Student: What surface does this nanobody cover on its target, an actinomycete protein of the polyketide cyclase / dehydrase and lipid transport family?

Target: MTRWYPLAATDDDFLQTARFRIVHVVNVSTDTGHVWSVLTAHDALVSWARLITASEWTSSRPFGVGTTRTVTLGHGAAALRERFYRWDEGRRMTFTAESASRPGFRRFAEDISLEPTPDGTRLTWTFAVDSAPGFAPILALSLPLLRRVTRGWANALAATALDEPKGTAR

Starting nanobody: QVQLVESGGGLVQAGGSLRLSCAASGSTFSIIVMGWYRQAPGKQRDFLAVISTDGRTAYADSVKGRFTISRDNAKNTAYLQMNSLKVEDTAVYYCAAVFGGALFPFYWGQGTQVTVSS

The two are predicted to dock like this:
């Protein structure tokens, strides 16, 4: 039914050198632990990220390096299968998209870093992408919308983290 | 279901012109970018032209000056005007699109044949 297109592996060099990079920095007036709990919740992304219509952790807890997730956008218009290759609890997570339900990507990675600050947390969310051969022009013309949408996600994460009570284990 | 339907292909003499159309349907999301590619037998699918909603364009060097991409946003339709056609322009021409409701989705049409005879 759904066709999956494999993507190439990524590393930290790719996060710095990708042809298409989007970086959002948002200051959040709550601690890094609270922001992290929103990012790792069972309904992470789908509960606050516009256009994400399903998000399923496909690994069992506890999460760490090797954790997987499937994210669906636009009620099935696109989907990504993700594998985390960095998991610094409470501070940083990084994944490679291993496959996508649509053609056009060669490599896709995301990095989320949380830095404690005197007034809360500095959240940095990086999207790193390059295209399959011949797709670069269509991706390039899509970038202004992609920046706008992903900025909305970073802002929604910040807003959700401020609205959540401080995380307490139950 | 998203559909992209190309039309306007056919047989044309070298030096002639054709106008291709690509109509998009089946989605409530707006189309952000539309483009044209082609594939000759035994070759890779090659980029030709792309246009954004606000009219920004890019062209492959091989067709710049001969091909013009345009779009009608109200009709969700893109056009490729092909002038001064050459035998080496013979290929299947494919429409591609990106929709605003799904990050990075590239959709293809079924293709339309263009044959240029000498």
């Amino acid at each position: 039914m759904t066709r999956w297109y494999p993507l190439a592996a990524t590393d930290d060099d790719f996060l710095q050198t990708a042809r298409f990079r989007i970086v959002h920095v948002v200051n959040v007036s709550t601690d890094t632990g609270h922001v992290w709990s929103v990012l790792t919740a069972h309904d992470a992304l789908v509960s606050w990220a516009r256009l994400i219509t399903a998000s399923e952790w496909t690994s069992s807890r506890p999460f760490g390096v090797g954790t997987t997730r499937t994210v669906t956008l636009g009620h099935g218009a696109a989907a990504l299968r993700e594998r985390f290759y960095r998991w610094d609890e409470g501070r940083r997570m990084t994944f490679t998209a291993e496959s996508a339900s649509r053609p056009g990507f060669r490599r896709f990675a995301e990095d989320i870093s949380l830095e404690p600050t005197p007034d809360g947390t500095r959240l940095t969310w990086t999207f790193a992408v390059d295209s399959a051969p011949g797709f670069a022009p269509i991706l390039a013309l899509s970038l202004p919308l992609l920046r706008r949408v992903t900025r909305g996600w970073a802002n929604a994460l910040a807003a959700t983290a401020l609205d959540e009570p401080k995380g307490t284990a139950r | 279901q998203v559909q992209l339907v190309e039309s306007g292909g056919g047989l044309v003499q070298a030096g002639g012109s054709l106008r291709l159309s690509c109509a998009a349907s089946g989605s409530t999301f707006s189309i952000i970018v539309m483009g044209w590619y082609r594939q000759a037998p035994g070759k890779q699918r090659d980029f030709l032209a792309v246009i954004s909603t606000d009219g920004r364009t890019a062209y492959a060097d091989s067709v710049k000056g001969r091909f013009t991409i345009s779009r009608d946003n109200a009709k969700n339709t893109a056009y490729l005007q092909m002038n001064s056609l050459k035998v080496e322009d013979t290929a299947v021409y494919y429409c591609a699109a990106v929709f605003g409701g799904a990050l990075f989705p590239f959709y293809w049409g079924q293709g339309t044949q263009v044959t240029v005879s000498s």

Tutor: A largely hydrophobic one, comprising a helical stretch with target Phe135, Ile138, Leu141 and Leu145, plus nearby strands and loops. Every structure and binding outcome here is computed, not measured. Numbering runs sequentially along each chain, without an antibody scheme.

Student: Binder Gly100, in CDR3, grazes target Leu51. Does G100E bind more tightly than the start?

Tutor: Yes, it is predicted to, and it becomes the incumbent, the design that further substitutions build on. Glu100 forms a salt bridge with target Arg50 and rests against Leu145, probably using surface that glycine cannot reach.

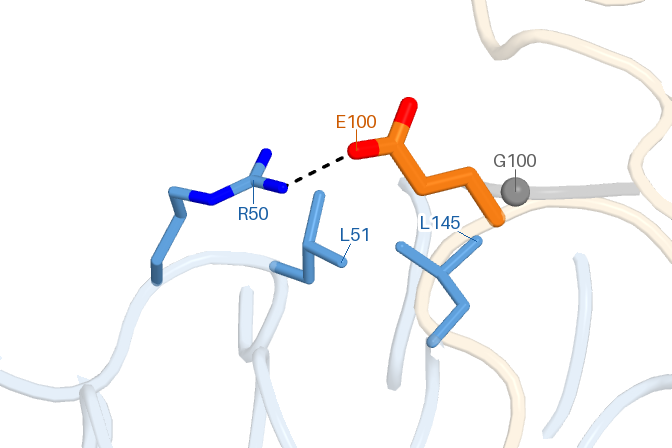
G100E beside target Arg50, Leu51 and Leu145, with the old residue gray, the new orange and the target's blue. Here and below, any dashes link polar atoms that lie close in one sampled model; the text follows the consensus of the predictions, so the two can differ.

Student: In CDR3, Gly101 brushes target Leu51 and Leu73, while Phe106 contacts Gly104, Phe135 and Ile138 and makes backbone hydrogen bonds to Arg102 and Pro103. Would G101E/F106Y lose grip?

Tutor: No, its modelled grip is about the same, so the incumbent stays. Glu101 gains a backbone hydrogen bond to target Gly74, perhaps offset by lost hydrogen bonds at binder position 106 and lost CDR1 contacts.

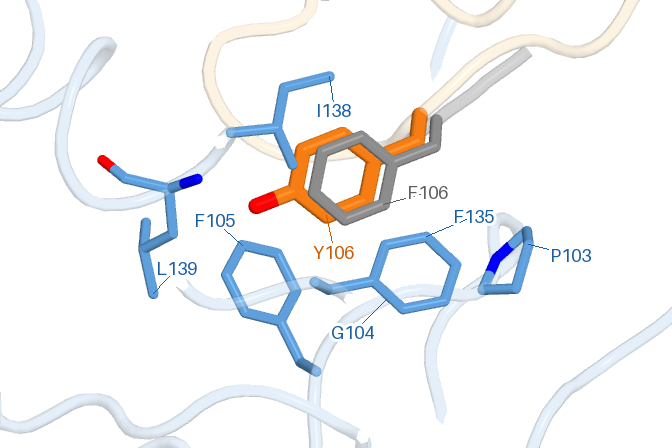
F106Y among target Gly104, Phe135 and Ile138.

Student: CDR3's Ala102 skims target Leu73 and Ala78, and Leu103 meets target Leu146. Does A102K/L103P improve complementarity?

Tutor: No, predicted binding worsens greatly, and both are dropped. The binder cannot be placed reliably, so contacts offer no explanation.

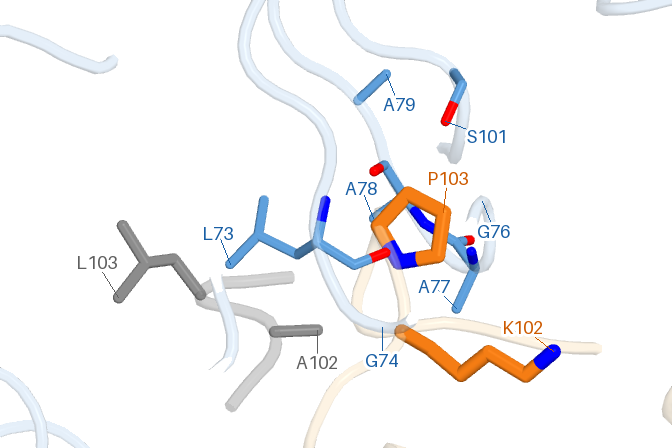
A102K/L103P laid onto the earlier design's pose, near target Leu73, Ala77 and Ala78.

Student: Ile31 in CDR1 and Ala58 in CDR2 lack steady contacts; CDR3's Pro105 touches target Ala78 and Arg102. Would I31V/A58I/P105A bind better or worse?

Tutor: Better, by prediction, and all three are kept. Ile58 reaches target Pro137 and Leu141, Ala105 retains Arg102, and Val31 remains unengaged. Binder Phe104 also gains target Trp153. Extra hydrophobic burial may explain this, though no substitution is isolated.

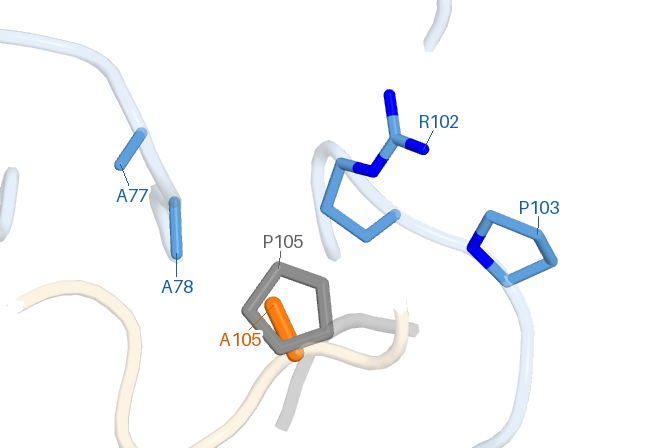
P105A beside target Ala78 and Arg102.

Student: CDR1's Ile32 contacts target Leu145, and Glu100 pairs with target Arg50. CDR3's Tyr107 leans on target Arg102 and hydrogen-bonds to Ala77's backbone. Is the effect of I32V/E100D/Y107F on affinity positive, negative or null?

Tutor: Roughly null, as computed; the incumbent stands. Val32 keeps target Leu145 and Phe107 lies against Ala77 and Arg102. The salt bridge and hydrogen bond disappear, suggesting neither is essential.

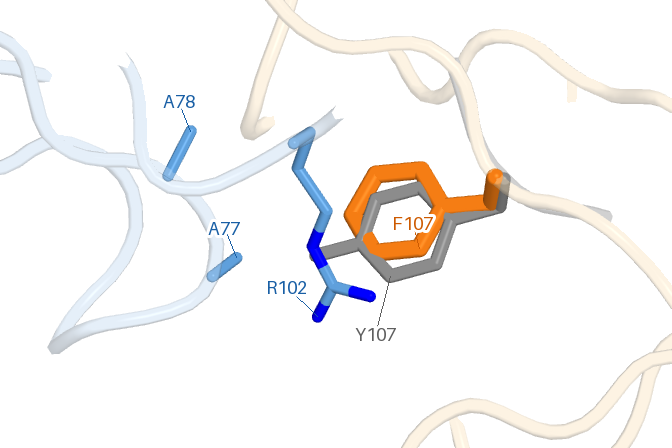
Y107F beside target Ala77 and Arg102.

Student: Binder Ile32 touches target Leu145, and Ala102 now sits against target Ala77. Summarise the binding consequence of I32F/A102K.

Tutor: Sharply reduced binding is predicted, with no trustworthy arrangement, and neither is kept. Both designs containing Lys102 fare badly, so a long, charged side chain may not fit there.

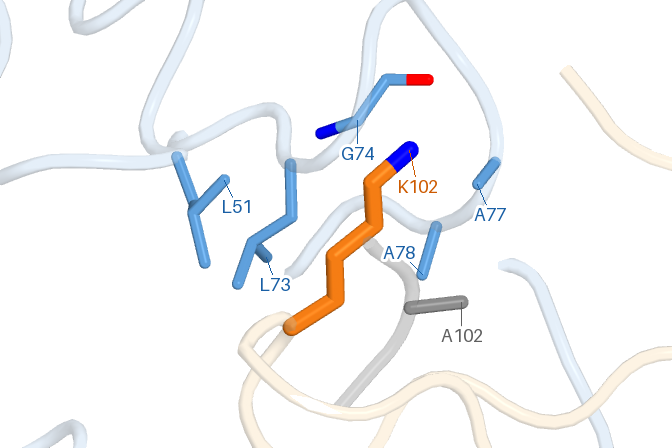
A102K near target Leu73, Ala77 and Ala78.

Student: CDR2's Ser52 and Arg56 both contact target Leu141, the arginine also hydrogen-bonding to its backbone. Does S52I/R56M bind more tightly than the incumbent?

Tutor: No, far less tightly in the prediction, so it is discarded. Ile52 still meets target Leu141, but Met56 hardly does, and binder Ile58 loses target Pro137. Branched isoleucine may crowd this patch, although either substitution could be responsible.

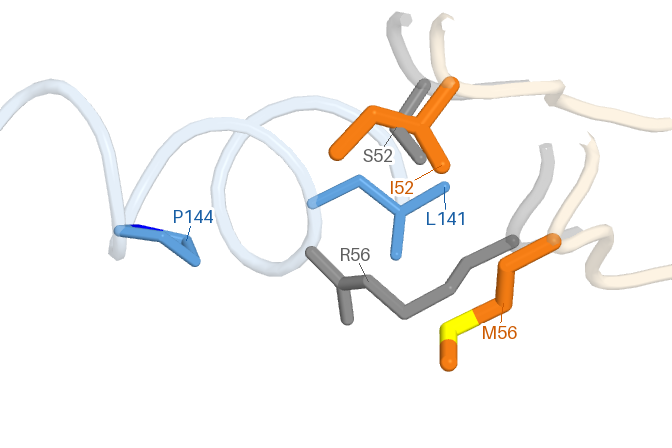
S52I/R56M beside target Leu141 and Pro144.

Student: CDR2's Ile51 grazes target Leu141, Ile58 covers target Pro137 and Leu141, and Glu100 pairs with target Arg50. Would I51L/I58V/E100R lose grip?

Tutor: Yes, its grip is expected to loosen, and the incumbent stays. Leu51 and Val58 preserve their contacts. Arg100 touches target Leu145 but brings positive charge close to Arg50, making repulsion a plausible cause.

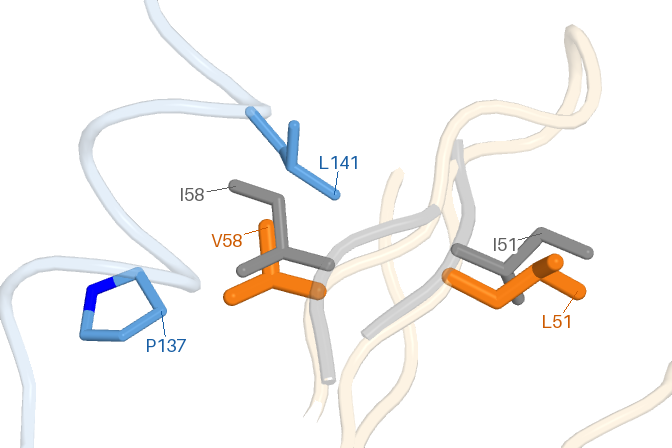
I51L/I58V beside target Pro137 and Leu141.

Student: CDR2's Thr53 has no steady partner, while binder Leu103 now contacts target Leu51, Leu145, Leu146 and Val149. Does T53I/L103P improve complementarity?

Tutor: Yes, predicted binding improves, and both carry forward. Ile53 makes no steady contact and Pro103 keeps all those partners except Leu146, so contacts don't explain the gain. Proline might stiffen the loop usefully; its acceptance here further implicates Lys102 in the A102K/L103P result.

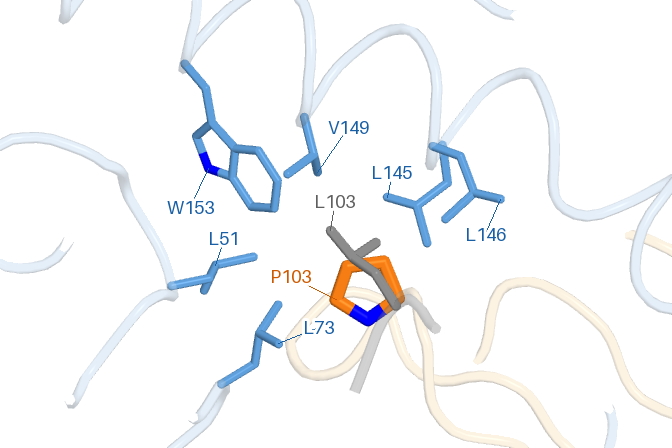
L103P among target Leu51, Leu145, Leu146 and Val149.

Student: Binder Phe106 nestles among target Gly104, Phe105, Phe135 and Ile138. Would F106W bind better or worse?

Tutor: Neither; it is modelled as about equal, and Phe106 stays. Tryptophan adds target Leu139 and a hydrogen bond to the target's Pro103 backbone. The site apparently accommodates a larger ring without rewarding it.

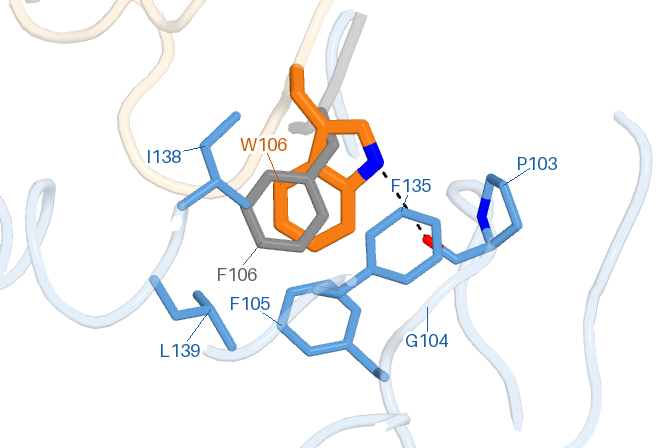
F106W among target Pro103, Phe135, Ile138 and Leu139.

Student: Binder Arg56 lies against target Leu141. Is the effect of R56H positive, negative or null?

Tutor: Essentially null for predicted affinity, so arginine remains. Histidine only skims that leucine, suggesting close contact from this position is dispensable.

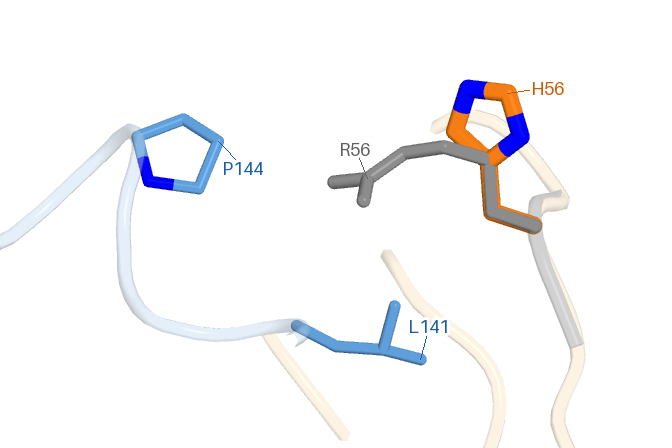
R56H near target Leu141 and Pro144.

Student: CDR1's Phe29 brushes target Arg50 and Leu51. In CDR3, Ala96 grazes target Ile138 and Tyr107 contacts target Arg102. What is the binding consequence of F29V/A96P/Y107L?

Tutor: Computed binding is little altered, and none is adopted. Pro96 settles against target Ile138, Leu107 keeps Arg102, and Val29 has no steady partner. Binder Ser52 and Ala105 lose contacts, so gains and losses may cancel.

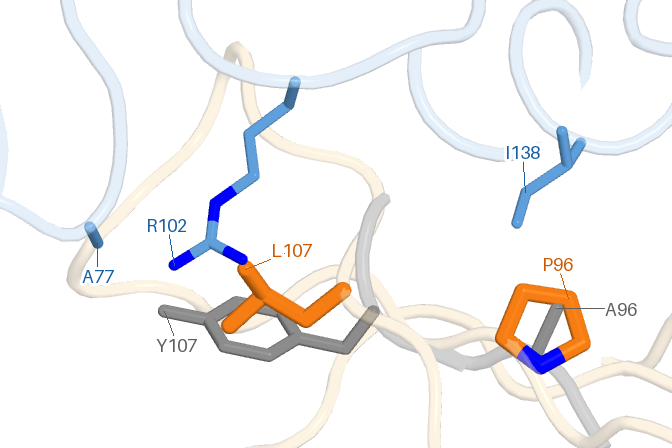
A96P/Y107L with target Ala77, Arg102 and Ile138.

Student: CDR1's Thr28 makes no lasting contact, and binder Gly101 lightly touches target Leu51 and Gly74. Does T28S/G101D bind more tightly?

Tutor: No, about as tightly by prediction, leaving the incumbent in place. Ser28 stays unengaged and Asp101 merely brushes target Leu51, so both seem peripheral.

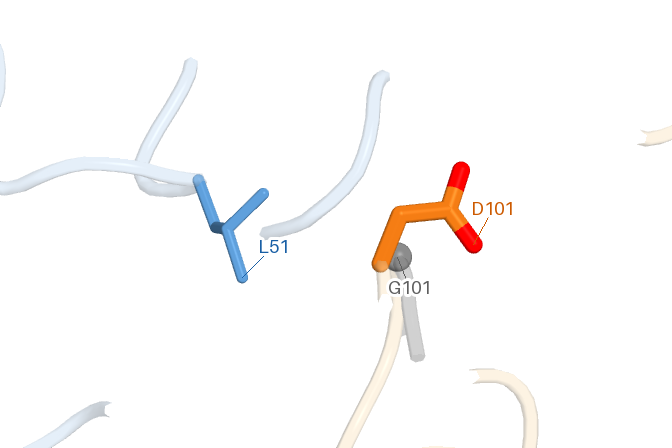
G101D near target Leu51.

Student: Binder Tyr107 rests on target Arg102. Would Y107Q lose grip?

Tutor: No, its expected grip is much the same; tyrosine stays. Gln107 only grazes target Ala77 and Arg102, so the ring appears to contribute little.

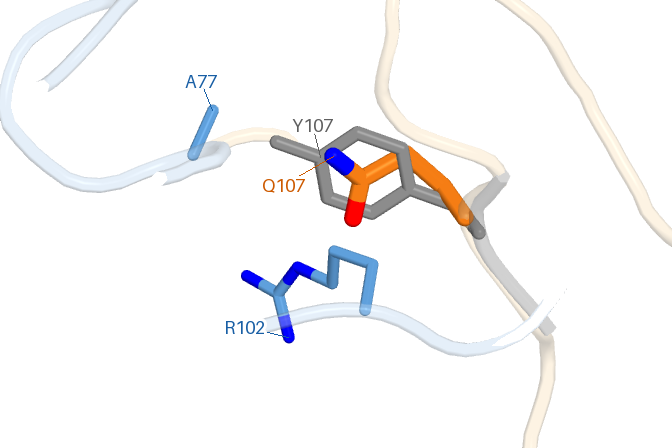
Y107Q beside target Ala77 and Arg102.

Student: In CDR3, Val98 contacts target Ile138, and Phe104 sits among target Phe105, Phe108, Leu146, Thr150 and Trp153. Does V98T/F104N improve complementarity?

Tutor: No, modelled binding is far worse, and both are rejected. Thr98 keeps target Ile138 and hydrogen-bonds to Ser142, but Asn104 retains only target Phe105. Emptying that hydrophobic pocket probably outweighs the hydrogen bonds gained here and elsewhere, though Thr98 may share the blame.

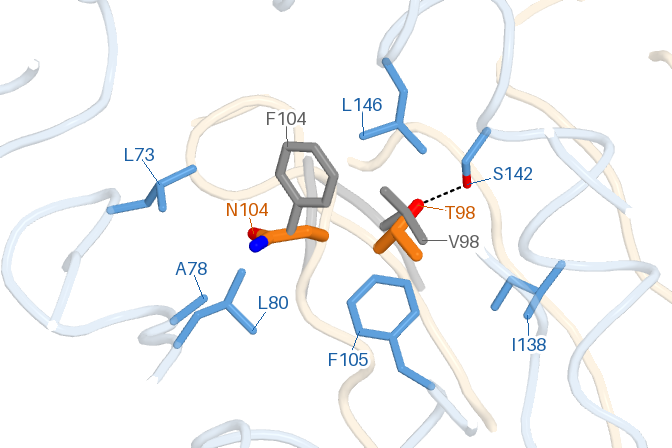
V98T/F104N among target Phe105, Ile138, Ser142 and Leu146.

Student: With binder Arg56 against target Leu141, would R56K bind better or worse?

Tutor: About the same, as predicted, so Arg56 stays. Like histidine, lysine scarcely reaches that leucine, which casts more suspicion on Ile52 in S52I/R56M.

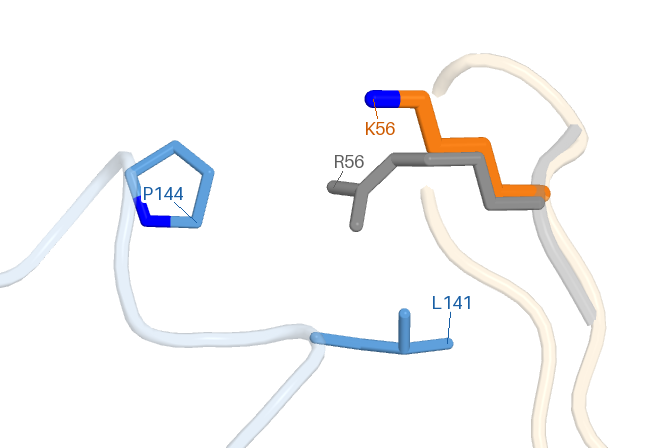
R56K near target Leu141 and Pro144.

Student: Binder Ile32 meets target Leu145, and Gly101 skims target Leu51 and Gly74. Is the effect of I32F/G101D positive, negative or null?

Tutor: Positive for computed affinity, making this the incumbent. Phe32 spans target Ser142 and Leu145, Asp101 just brushes Leu51, and binder Ala105 loses target Arg102. Since G101D changes little alongside T28S, the broader aromatic surface is the likelier contributor, though it is not tested alone.

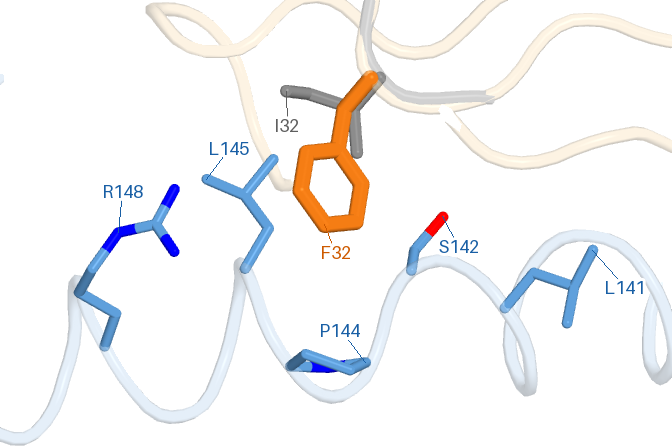
I32F beside target Ser142, Leu145 and Arg148.

Student: Binder Phe32 covers target Ser142 and Leu145, and Arg56 touches and hydrogen-bonds to target Leu141. Binder Glu100 contacts target Leu145 and now pairs with Arg148. Summarise the consequence of F32V/R56A/E100F.

Tutor: Reduced binding is predicted, so the incumbent holds. Val32 and Phe100 both touch target Leu145, but the Ser142 contact, hydrogen bond and salt bridge vanish, and Ala56 hardly reaches Leu141. These losses may add up.

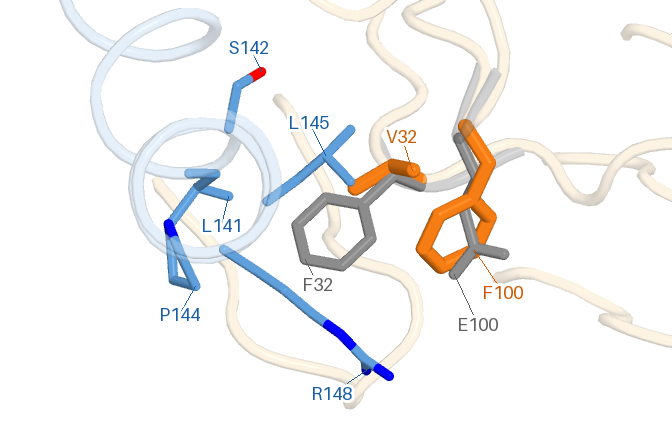
F32V/E100F near target Ser142, Leu145 and Arg148.

Student: Which design is best overall?

Tutor: The one carrying I31V/I32F/T53I/A58I/G100E/G101D/L103P/P105A, predicted to bind far better than the start, with a confidently modelled interface.

Its sequence: QVQLVESGGGLVQAGGSLRLSCAASGSTFSVFVMGWYRQAPGKQRDFLAVISIDGRTIYADSVKGRFTISRDNAKNTAYLQMNSLKVEDTAVYYCAAVFEDAPFAFYWGQGTQVTVSS

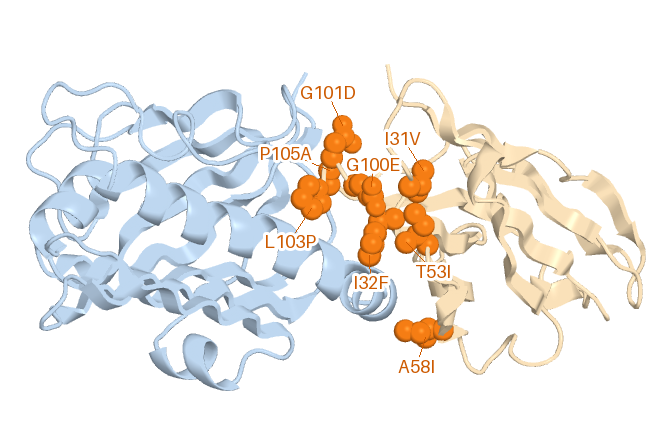
The final complex, target pale blue and binder pale orange, with side chains that differ from the start as orange spheres.

Student: What does this target want from a binder?

Tutor: The predictions favor broad hydrophobic coverage. Binder Phe104 fills the pocket by target Phe108 and Trp153, and an aromatic ring at binder position 106 meets target Phe135 and Ile138. Along the helical stretch, the favored design uses Phe32, Val33, Val50, Ile58, Val98 and Pro103, supported by framework Tyr37, Phe47 and Trp108. Glutamate at binder position 100 suits the nearby target arginines, while positions 56, 101 and 107 tolerate several side chains.

They disfavor designs with lysine at binder position 102, arginine at 100, a small polar residue replacing Phe104, or S52I paired with R56M. Those substitutions all come in combinations, so blame for any one remains an inference.